Substitutions in a nanobody against a Tumebacillus phosphohexomutase domain protein

The target is the alpha-D-phosphohexomutase alpha/beta/alpha domain-containing protein from Tumebacillus.

Target sequence: MAVAQWGSVGLFCEEDGWYGESSREMTFVQAAVVAQAVASYMKNEIGTRNGMIVGFSGDLRGYLYAERIAEVLAGNDVIVWLCEGEVSEGQLCHAIRQEGLDGGLLVTGFGRATLQGLKFLSPENEQIIPAHIEPYVREIEAGVRGLQVKPYAQASREGALLLCAFQM

Starting nanobody, numbered sequentially along the chain: QVQLVETGGGLVQPGGSLRLSCTASGFTFSNYPMTWYRQAPGKQRELVAVISQNFGLFNYTDSVRGRFTISRDNTKNMVYLQMNSLKPEDTAVYYCNVLTGNSWGQGTQVTVSS

Backbone model:
Amino acid sequence: MAVAQWGSVGLFCEEDGWYGESSREMTFVQAAVVAQAVASYMKNEIGTRNGMIVGFSGDLRGYLYAERIAEVLAGNDVIVWLCEGEVSEGQLCHAIRQEGLDGGLLVTGFGRATLQGLKFLSPENEQIIPAHIEPYVREIEAGVRGLQVKPYAQASREGALLLCAFQM
Amino acid sequence: QVQLVETGGGLVQPGGSLRLSCTASGFTFSNYPMTWYRQAPGKQRELVAVISQNFGLFNYTDSVRGRFTISRDNTKNMVYLQMNSLKPEDTAVYYCNVLTGNSWGQGTQVTVSS
């Protein structure tokens, strides 16, 4: 049975995402580093420009993390949909397929006795796993790559960050 | 090159309705989200509504929620804004755009006054 390792950002890299220890809250810096790594991976390895979606589950505290993630993606010239309310993994997966998005991130684990972290959701017809992205996390922590952030107000005005709801 | 042509604006009384249309060309329309913006005199252009490529995602600025409806027709390369219960504060030039574009049309003037 494989034991998750603390990644160099202080989160465990699992098969489907990055997670912290039970009862320890993920920091905004940790979320931002993962988001930068995702953006760098997509830009360097995939080269797609269909956009990504970011959502949260649990409670409204997840929104602030999702917003920071979206600001990092926008800072890397990734068009990002930011969910204004809580969403399920199933809803995000459906949106990625329906809209042809490059993938998504789900902020999870707000709540009792659950691991808080970031779940990566692969695009249709291409399986991307956190292990593919992890080398970029290490580059950011080693100072090889910088963290790029575009403030919400600017990104929203430019149409790079789109606050959204799901059509029924 | 991207071209956007807005139509359907006009002068209406408070409480009235208008339907704006935008014809888009110069890009693969169905691959991109489409937006409506508006700009009142002396103000910055603001986002009004957005709709995703295949209609699954959308949003509206708070001041128009429940009154305006964005829609699109990917077979005609058109995006629409149905505006109901219009108020004087909705007076502005309305523009559509593709998310990544720096090309803007002339817009269409909407004036709401008694």

Nothing here is measured: the structures and the outcomes are all computed predictions.

What happens when the first round changes the binder's Phe58 to Lys, in CDR2?

Prediction: The variant comes out far behind the starting design. Phe58 lies against the target's Ala165, Phe166 and Gln167, with a main-chain hydrogen bond to Ala165. With lysine, the model finds no reliable placement for the binder, which suggests that a flexible, charged side chain suits this patch poorly.

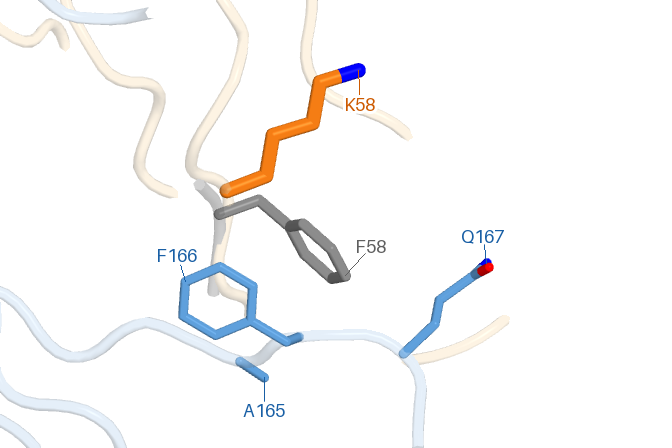
Phe58 to Lys beside target Ala165, Phe166 and Gln167, with the old side chain gray, the new one orange and target residues blue. Dashes in these pictures mark polar contacts in a single prediction; the text goes by what most predictions agree on, which may be fewer bonds.

How does CDR2 take two substitutions together, Gln53 to Asn and Phe58 to Thr?

Prediction: This pair is computed to be strongly unfavorable. The backbone of Gln53 hydrogen-bonds to target Glu99, but the variant gives no dependable complex to compare. Small, polar threonine may be a poor replacement for the ring's packing, although the two effects cannot be separated.

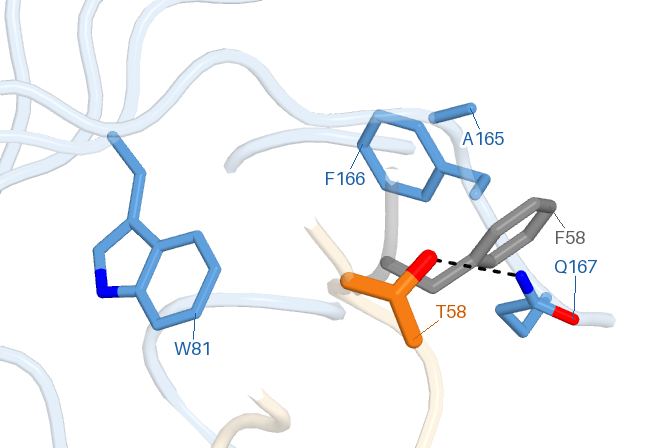
Phe58 to Thr, with target Trp81, Ala165, Phe166 and Gln167.

What about Val50 to Ser with Asn59 to Trp, at opposite ends of CDR2?

Prediction: The design is predicted to bind worse. Val50 touches target Trp81 and Leu162, whereas serine reaches only Leu162. Trp59 rests on target Leu162 and Leu163 but lacks asparagine's hydrogen bond to the Leu163 backbone and its contact with Cys164. The binder's Pro33 also leaves Leu162. Thinner hydrophobic packing, the missing bond or both could be responsible.

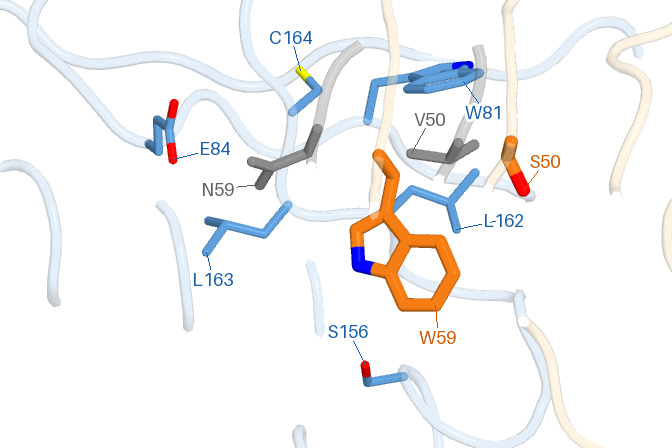
Val50 to Ser and Asn59 to Trp near target Trp81, Leu162, Leu163 and Cys164.

What does the model make of Phe58 to Ile?

Prediction: Isoleucine comes out ahead, and this design replaces the start as the baseline. Ile58 keeps only the contact with target Gln167, giving up Ala165 and Phe166. The binder's Asn59 gains target Leu162, while its Pro33 and Leu57 lose some packing. These contacts do not explain the gain, though the lysine and threonine variants are consistent with a preference for a hydrophobic residue here.

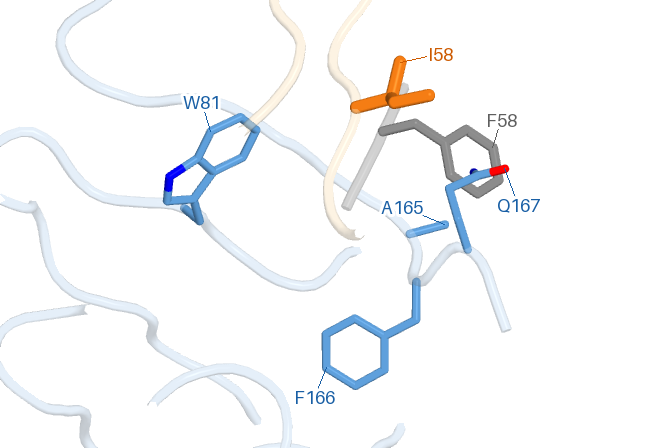
Phe58 to Ile, with target Trp81, Ala165, Phe166 and Gln167.

Moving to CDR3, how does Leu99 to Ile fare?

Prediction: It is less likely to bind, by the model. Leu99 sits against target Ile79 and Gly159, and isoleucine keeps both and adds Leu162. Elsewhere some packing is gained, but the binder's Gly56 loses its main-chain bond with target Gln167, and its Asn59 shifts off Leu162. Branching nearer the backbone may alter how the whole nanobody sits.

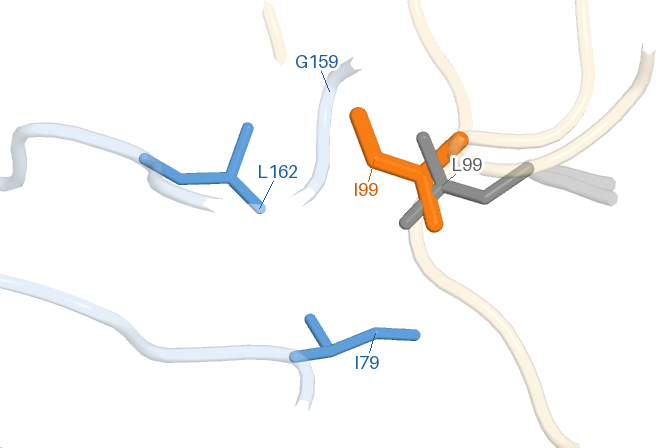
Leu99 to Ile among target Ile79, Gly159 and Leu162.

In the CDR2 turn, what follows from Asn54 to Ala plus Gly56 to Ser?

Prediction: The combination is predicted to be deleterious. Ala54 retains the backbone bond to target Glu99 but cannot make asparagine's side-chain bond to the backbone of target Gln98. Ser56 keeps glycine's bonds and adds another to Glu99, while the binder's Leu57 loses its packing on that residue. An added hydrogen bond does not guarantee a gain, and either substitution could carry the cost.

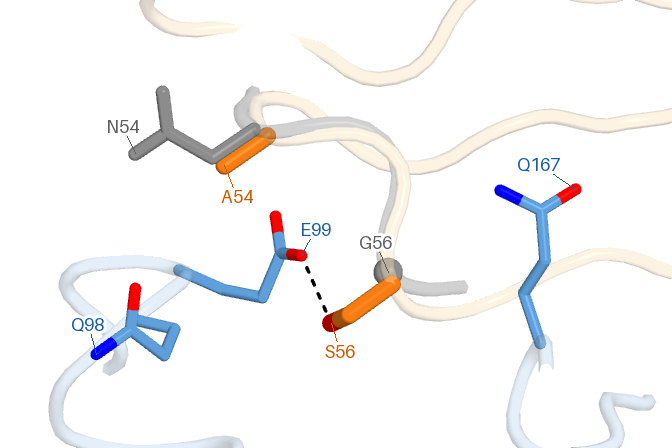
Asn54 to Ala and Gly56 to Ser, with target Gln98, Glu99 and Gln167.

And Asn54 to Ser, on its own?

Prediction: Serine falls far behind the baseline in the model. The backbone bond to target Glu99 survives, but the hydrogen bond to target Gln98 becomes simple contact. Serine may be too short to engage this helix well, though so modest a change hardly accounts for the size of the drop.

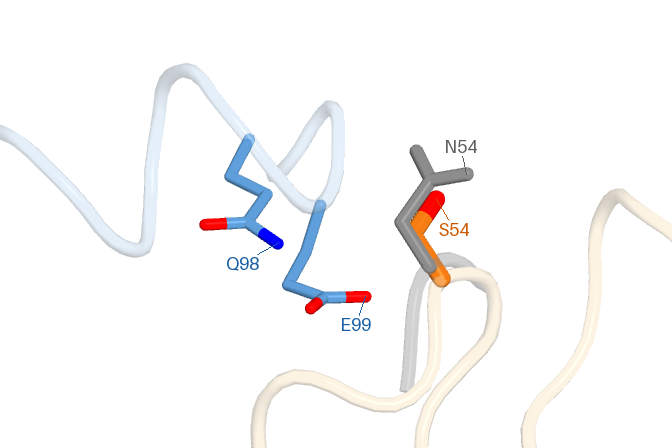
Asn54 to Ser beside target Gln98 and Glu99.

What if a round combines Gly56 to Gln with Leu57 to Arg?

Prediction: Binding is predicted to be much worse. In the baseline, the Gly56 backbone bonds to target Glu99 and Gln167, and Leu57 nestles among target Ile53, Trp81, Glu99 and Phe166. The variant has no trustworthy docked structure. Crowding the turn and putting a charge in a largely hydrophobic pocket are both plausible causes.

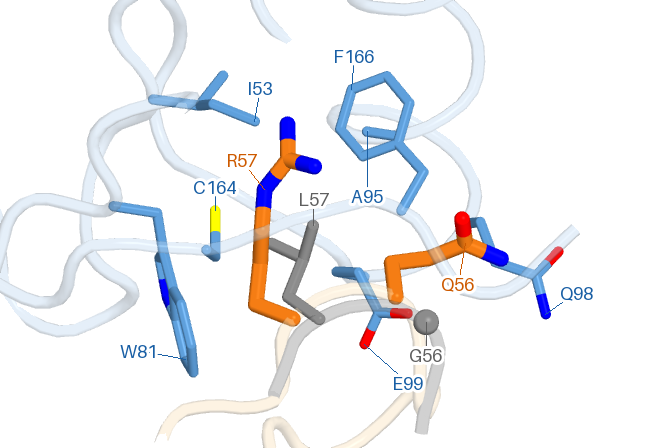
Gly56 to Gln and Leu57 to Arg, laid onto the baseline pose, near target Ile53, Trp81, Glu99 and Phe166.

How does the interface respond to Val50 to Phe?

Prediction: The substitution is computed to be highly unfavorable. Valine fits against target Trp81 and Leu162, and with phenylalanine the model cannot settle on a binding mode. The ring is probably too bulky. Together with the earlier pair containing Ser50, this points toward a compact hydrophobic side chain.

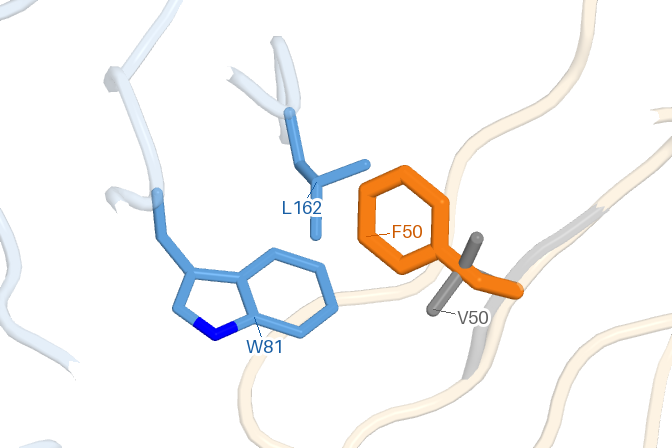
Val50 to Phe, overlaid on the baseline pose, with target Trp81 and Leu162.

One residue along, what is the effect of Ile51 to Asn?

Prediction: By the model, this design is far less likely to bind. Ile51 only grazes target Trp81, yet asparagine leaves the complex uncertain. Direct contacts do not explain this. Isoleucine may instead support the shape of CDR2 from within the nanobody.

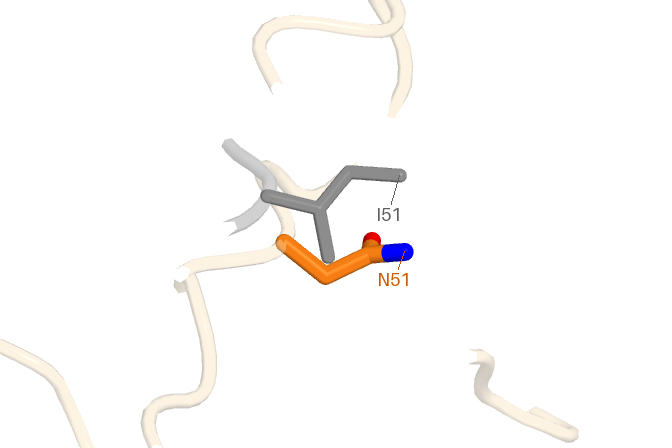
Ile51 to Asn, with no target residue near enough to draw.

What does Leu57 to Arg do when Gly56 stays in place?

Prediction: Arginine alone is predicted to be strongly deleterious. No convincing arrangement replaces leucine's packing on target Ile53, Trp81, Glu99 and Phe166. Despite the nearby glutamate, the pocket appears to need a nonpolar occupant. This substitution could therefore account for the earlier pair's result, leaving Gln56 unjudged.

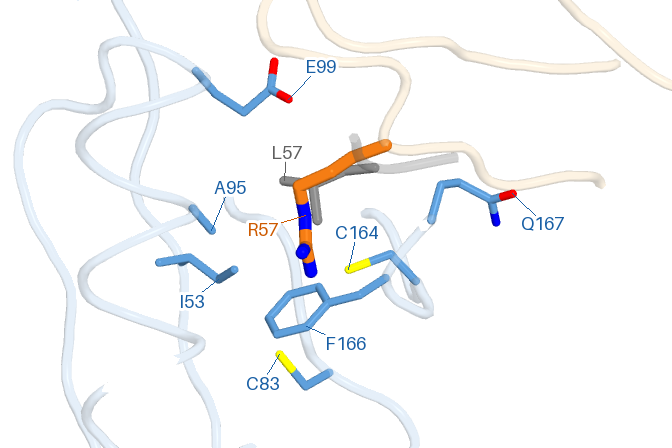
Leu57 to Arg, laid onto the baseline pose, near target Ile53, Glu99, Cys164 and Phe166.

Back in CDR3, what comes of Thr100 to Arg?

Prediction: The change is computed to be favorable, and Arg100 joins Ile58 in the baseline. Threonine has no consistent target contact by this stage. Arginine reaches target Glu158 and Gly159 and hydrogen-bonds to the Glu158 backbone. Its length and hydrogen-bond donors seem to outweigh the like charge of nearby target Lys150.

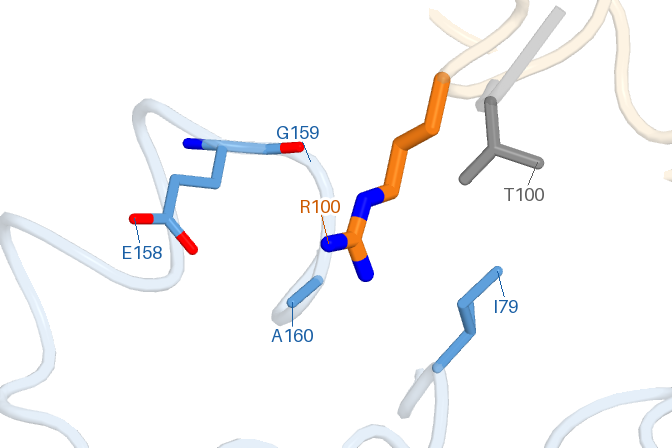
Thr100 to Arg, with target Ile79, Glu158, Gly159 and Ala160.

Where does a round with Ser52 to Arg and Asn59 to Tyr, both in CDR2, leave the design?

Prediction: It lands far behind in the prediction. Ser52 tucks against target Trp81 and hydrogen-bonds to Glu99, while Asn59 touches target Leu162 and bonds to the Leu163 backbone. The variant cannot be placed with confidence. Larger side chains may spoil these close polar contacts, but neither substitution is tested alone.

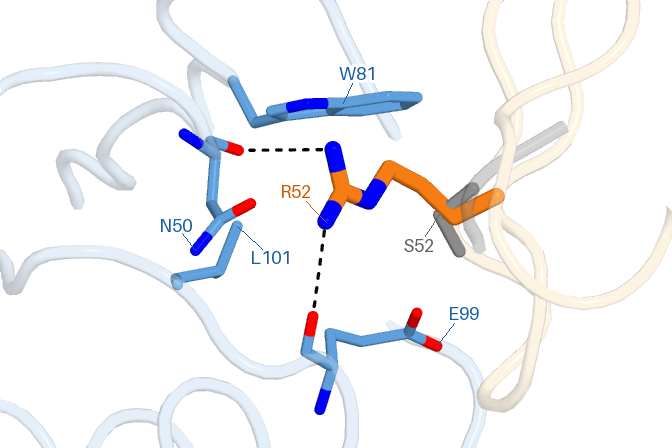
Ser52 to Arg, with target Asn50, Trp81, Glu99 and Leu101.

What if the charge in CDR3 is reversed, with Arg100 to Glu?

Prediction: Glutamate is predicted to bind far worse. Arginine's contacts with target Glu158 and Gly159 give way to an unresolved complex. A glutamate side chain cannot donate the same hydrogen bond and may be repelled by Glu158, whatever attraction target Lys150 offers.

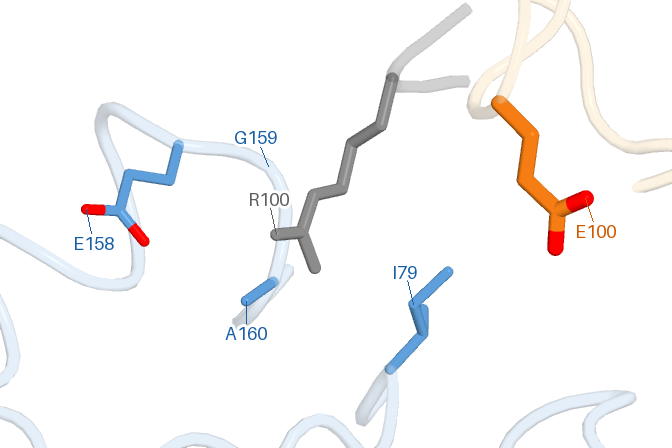
Arg100 to Glu, superimposed on the baseline pose, with target Ile79, Glu158, Gly159 and Ala160.

Turning to CDR1, how does Pro33 to Phe compare?

Prediction: The model rates it strongly unfavorable. Proline has no stable contact in the baseline, whereas Phe33 meets target Asn50, Trp81, Glu99 and Leu101, and CDR1 gains backbone bonds to target Arg49 and Asn50. However, the binder's Ser52 loses target Trp81, and its Leu57 loses target Ile53. The new contacts may come at the expense of more valuable CDR2 packing.

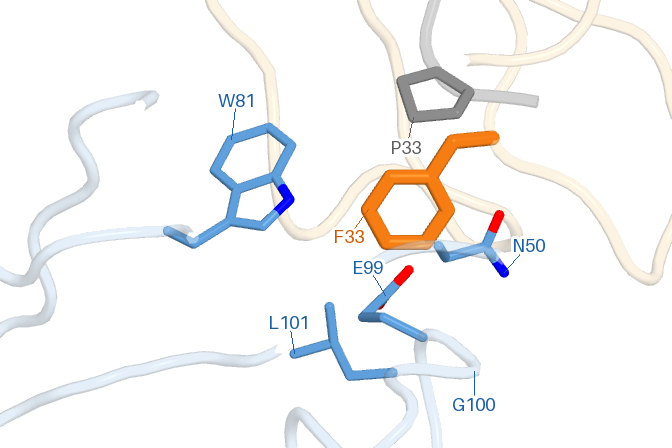
Pro33 to Phe, with target Asn50, Trp81, Glu99 and Leu101.

What results from Asn54 to Gln together with Phe55 to Ser, in the CDR2 turn?

Prediction: The pair is predicted to be beneficial, and both are carried forward. In the current baseline, Asn54 makes only its backbone bond to target Glu99. Glutamine preserves that bond and also lies against target Gln98 and Glu99. Residue 55 merely brushes target Glu99 and Gln167, whether phenylalanine or serine. Glutamine's reach could help, as could removing a little-used hydrophobic ring, so the credit belongs to the pair.

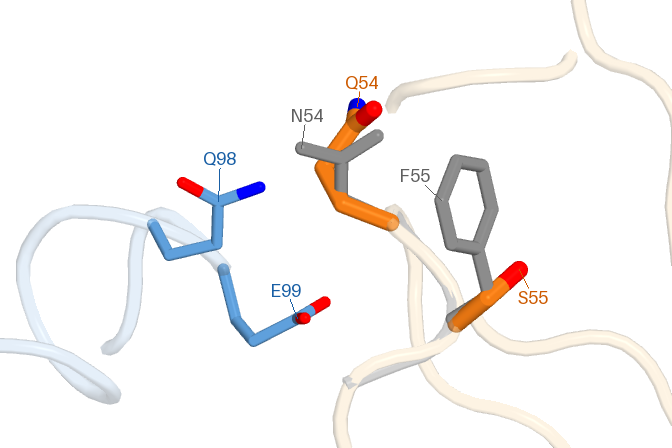
Asn54 to Gln and Phe55 to Ser beside target Gln98 and Glu99.

The best design overall carries Asn54 to Gln, Phe55 to Ser, Phe58 to Ile and Thr100 to Arg. It comes out far ahead of the start in the prediction, with a confidently modelled interface.

Final sequence: QVQLVETGGGLVQPGGSLRLSCTASGFTFSNYPMTWYRQAPGKQRELVAVISQQSGLINYTDSVRGRFTISRDNTKNMVYLQMNSLKPEDTAVYYCNVLRGNSWGQGTQVTVSS

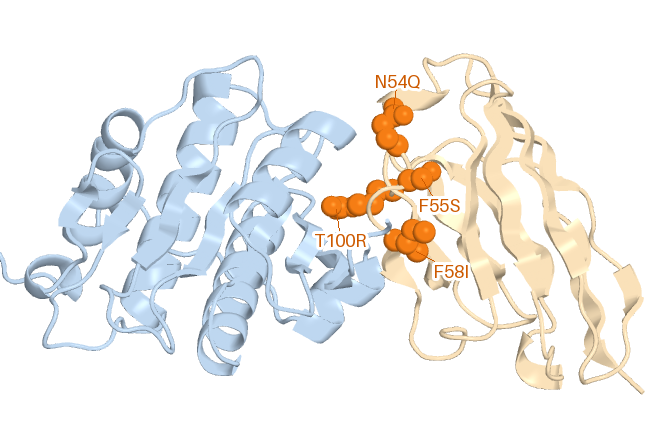
The whole final complex, with the target pale blue, the binder pale orange and the side chains that differ from the start as orange spheres.

What, then, does this target want from a binder? The predictions favor an interface carried by CDR2, with compact Val50 on target Trp81 and Leu162, and nonpolar Leu57 among target Ile53, Trp81 and Phe166. Beside them, small Ser52 and the backbone of binder residues 53, 54 and 56 hydrogen-bond to target Glu99, while Gly56 and Asn59 bond to the target backbone at Gln167 and Leu163. Hydrophobic isoleucine is the best residue tried at binder position 58, and an amide appears to suit position 54, with Gln54 and Ser55 the best pairing tried.

In CDR3, the predictions favor Leu99 against target Ile79 and Gly159, and arginine at position 100, although its contacts do not persist in the final model. They disfavor bulk at binder positions 33 and 50, positive charge at 57 and 58, asparagine at 51, serine at 54, isoleucine at 99 and glutamate at 100. Added contacts that disturb the seating of CDR2 tend to come out behind.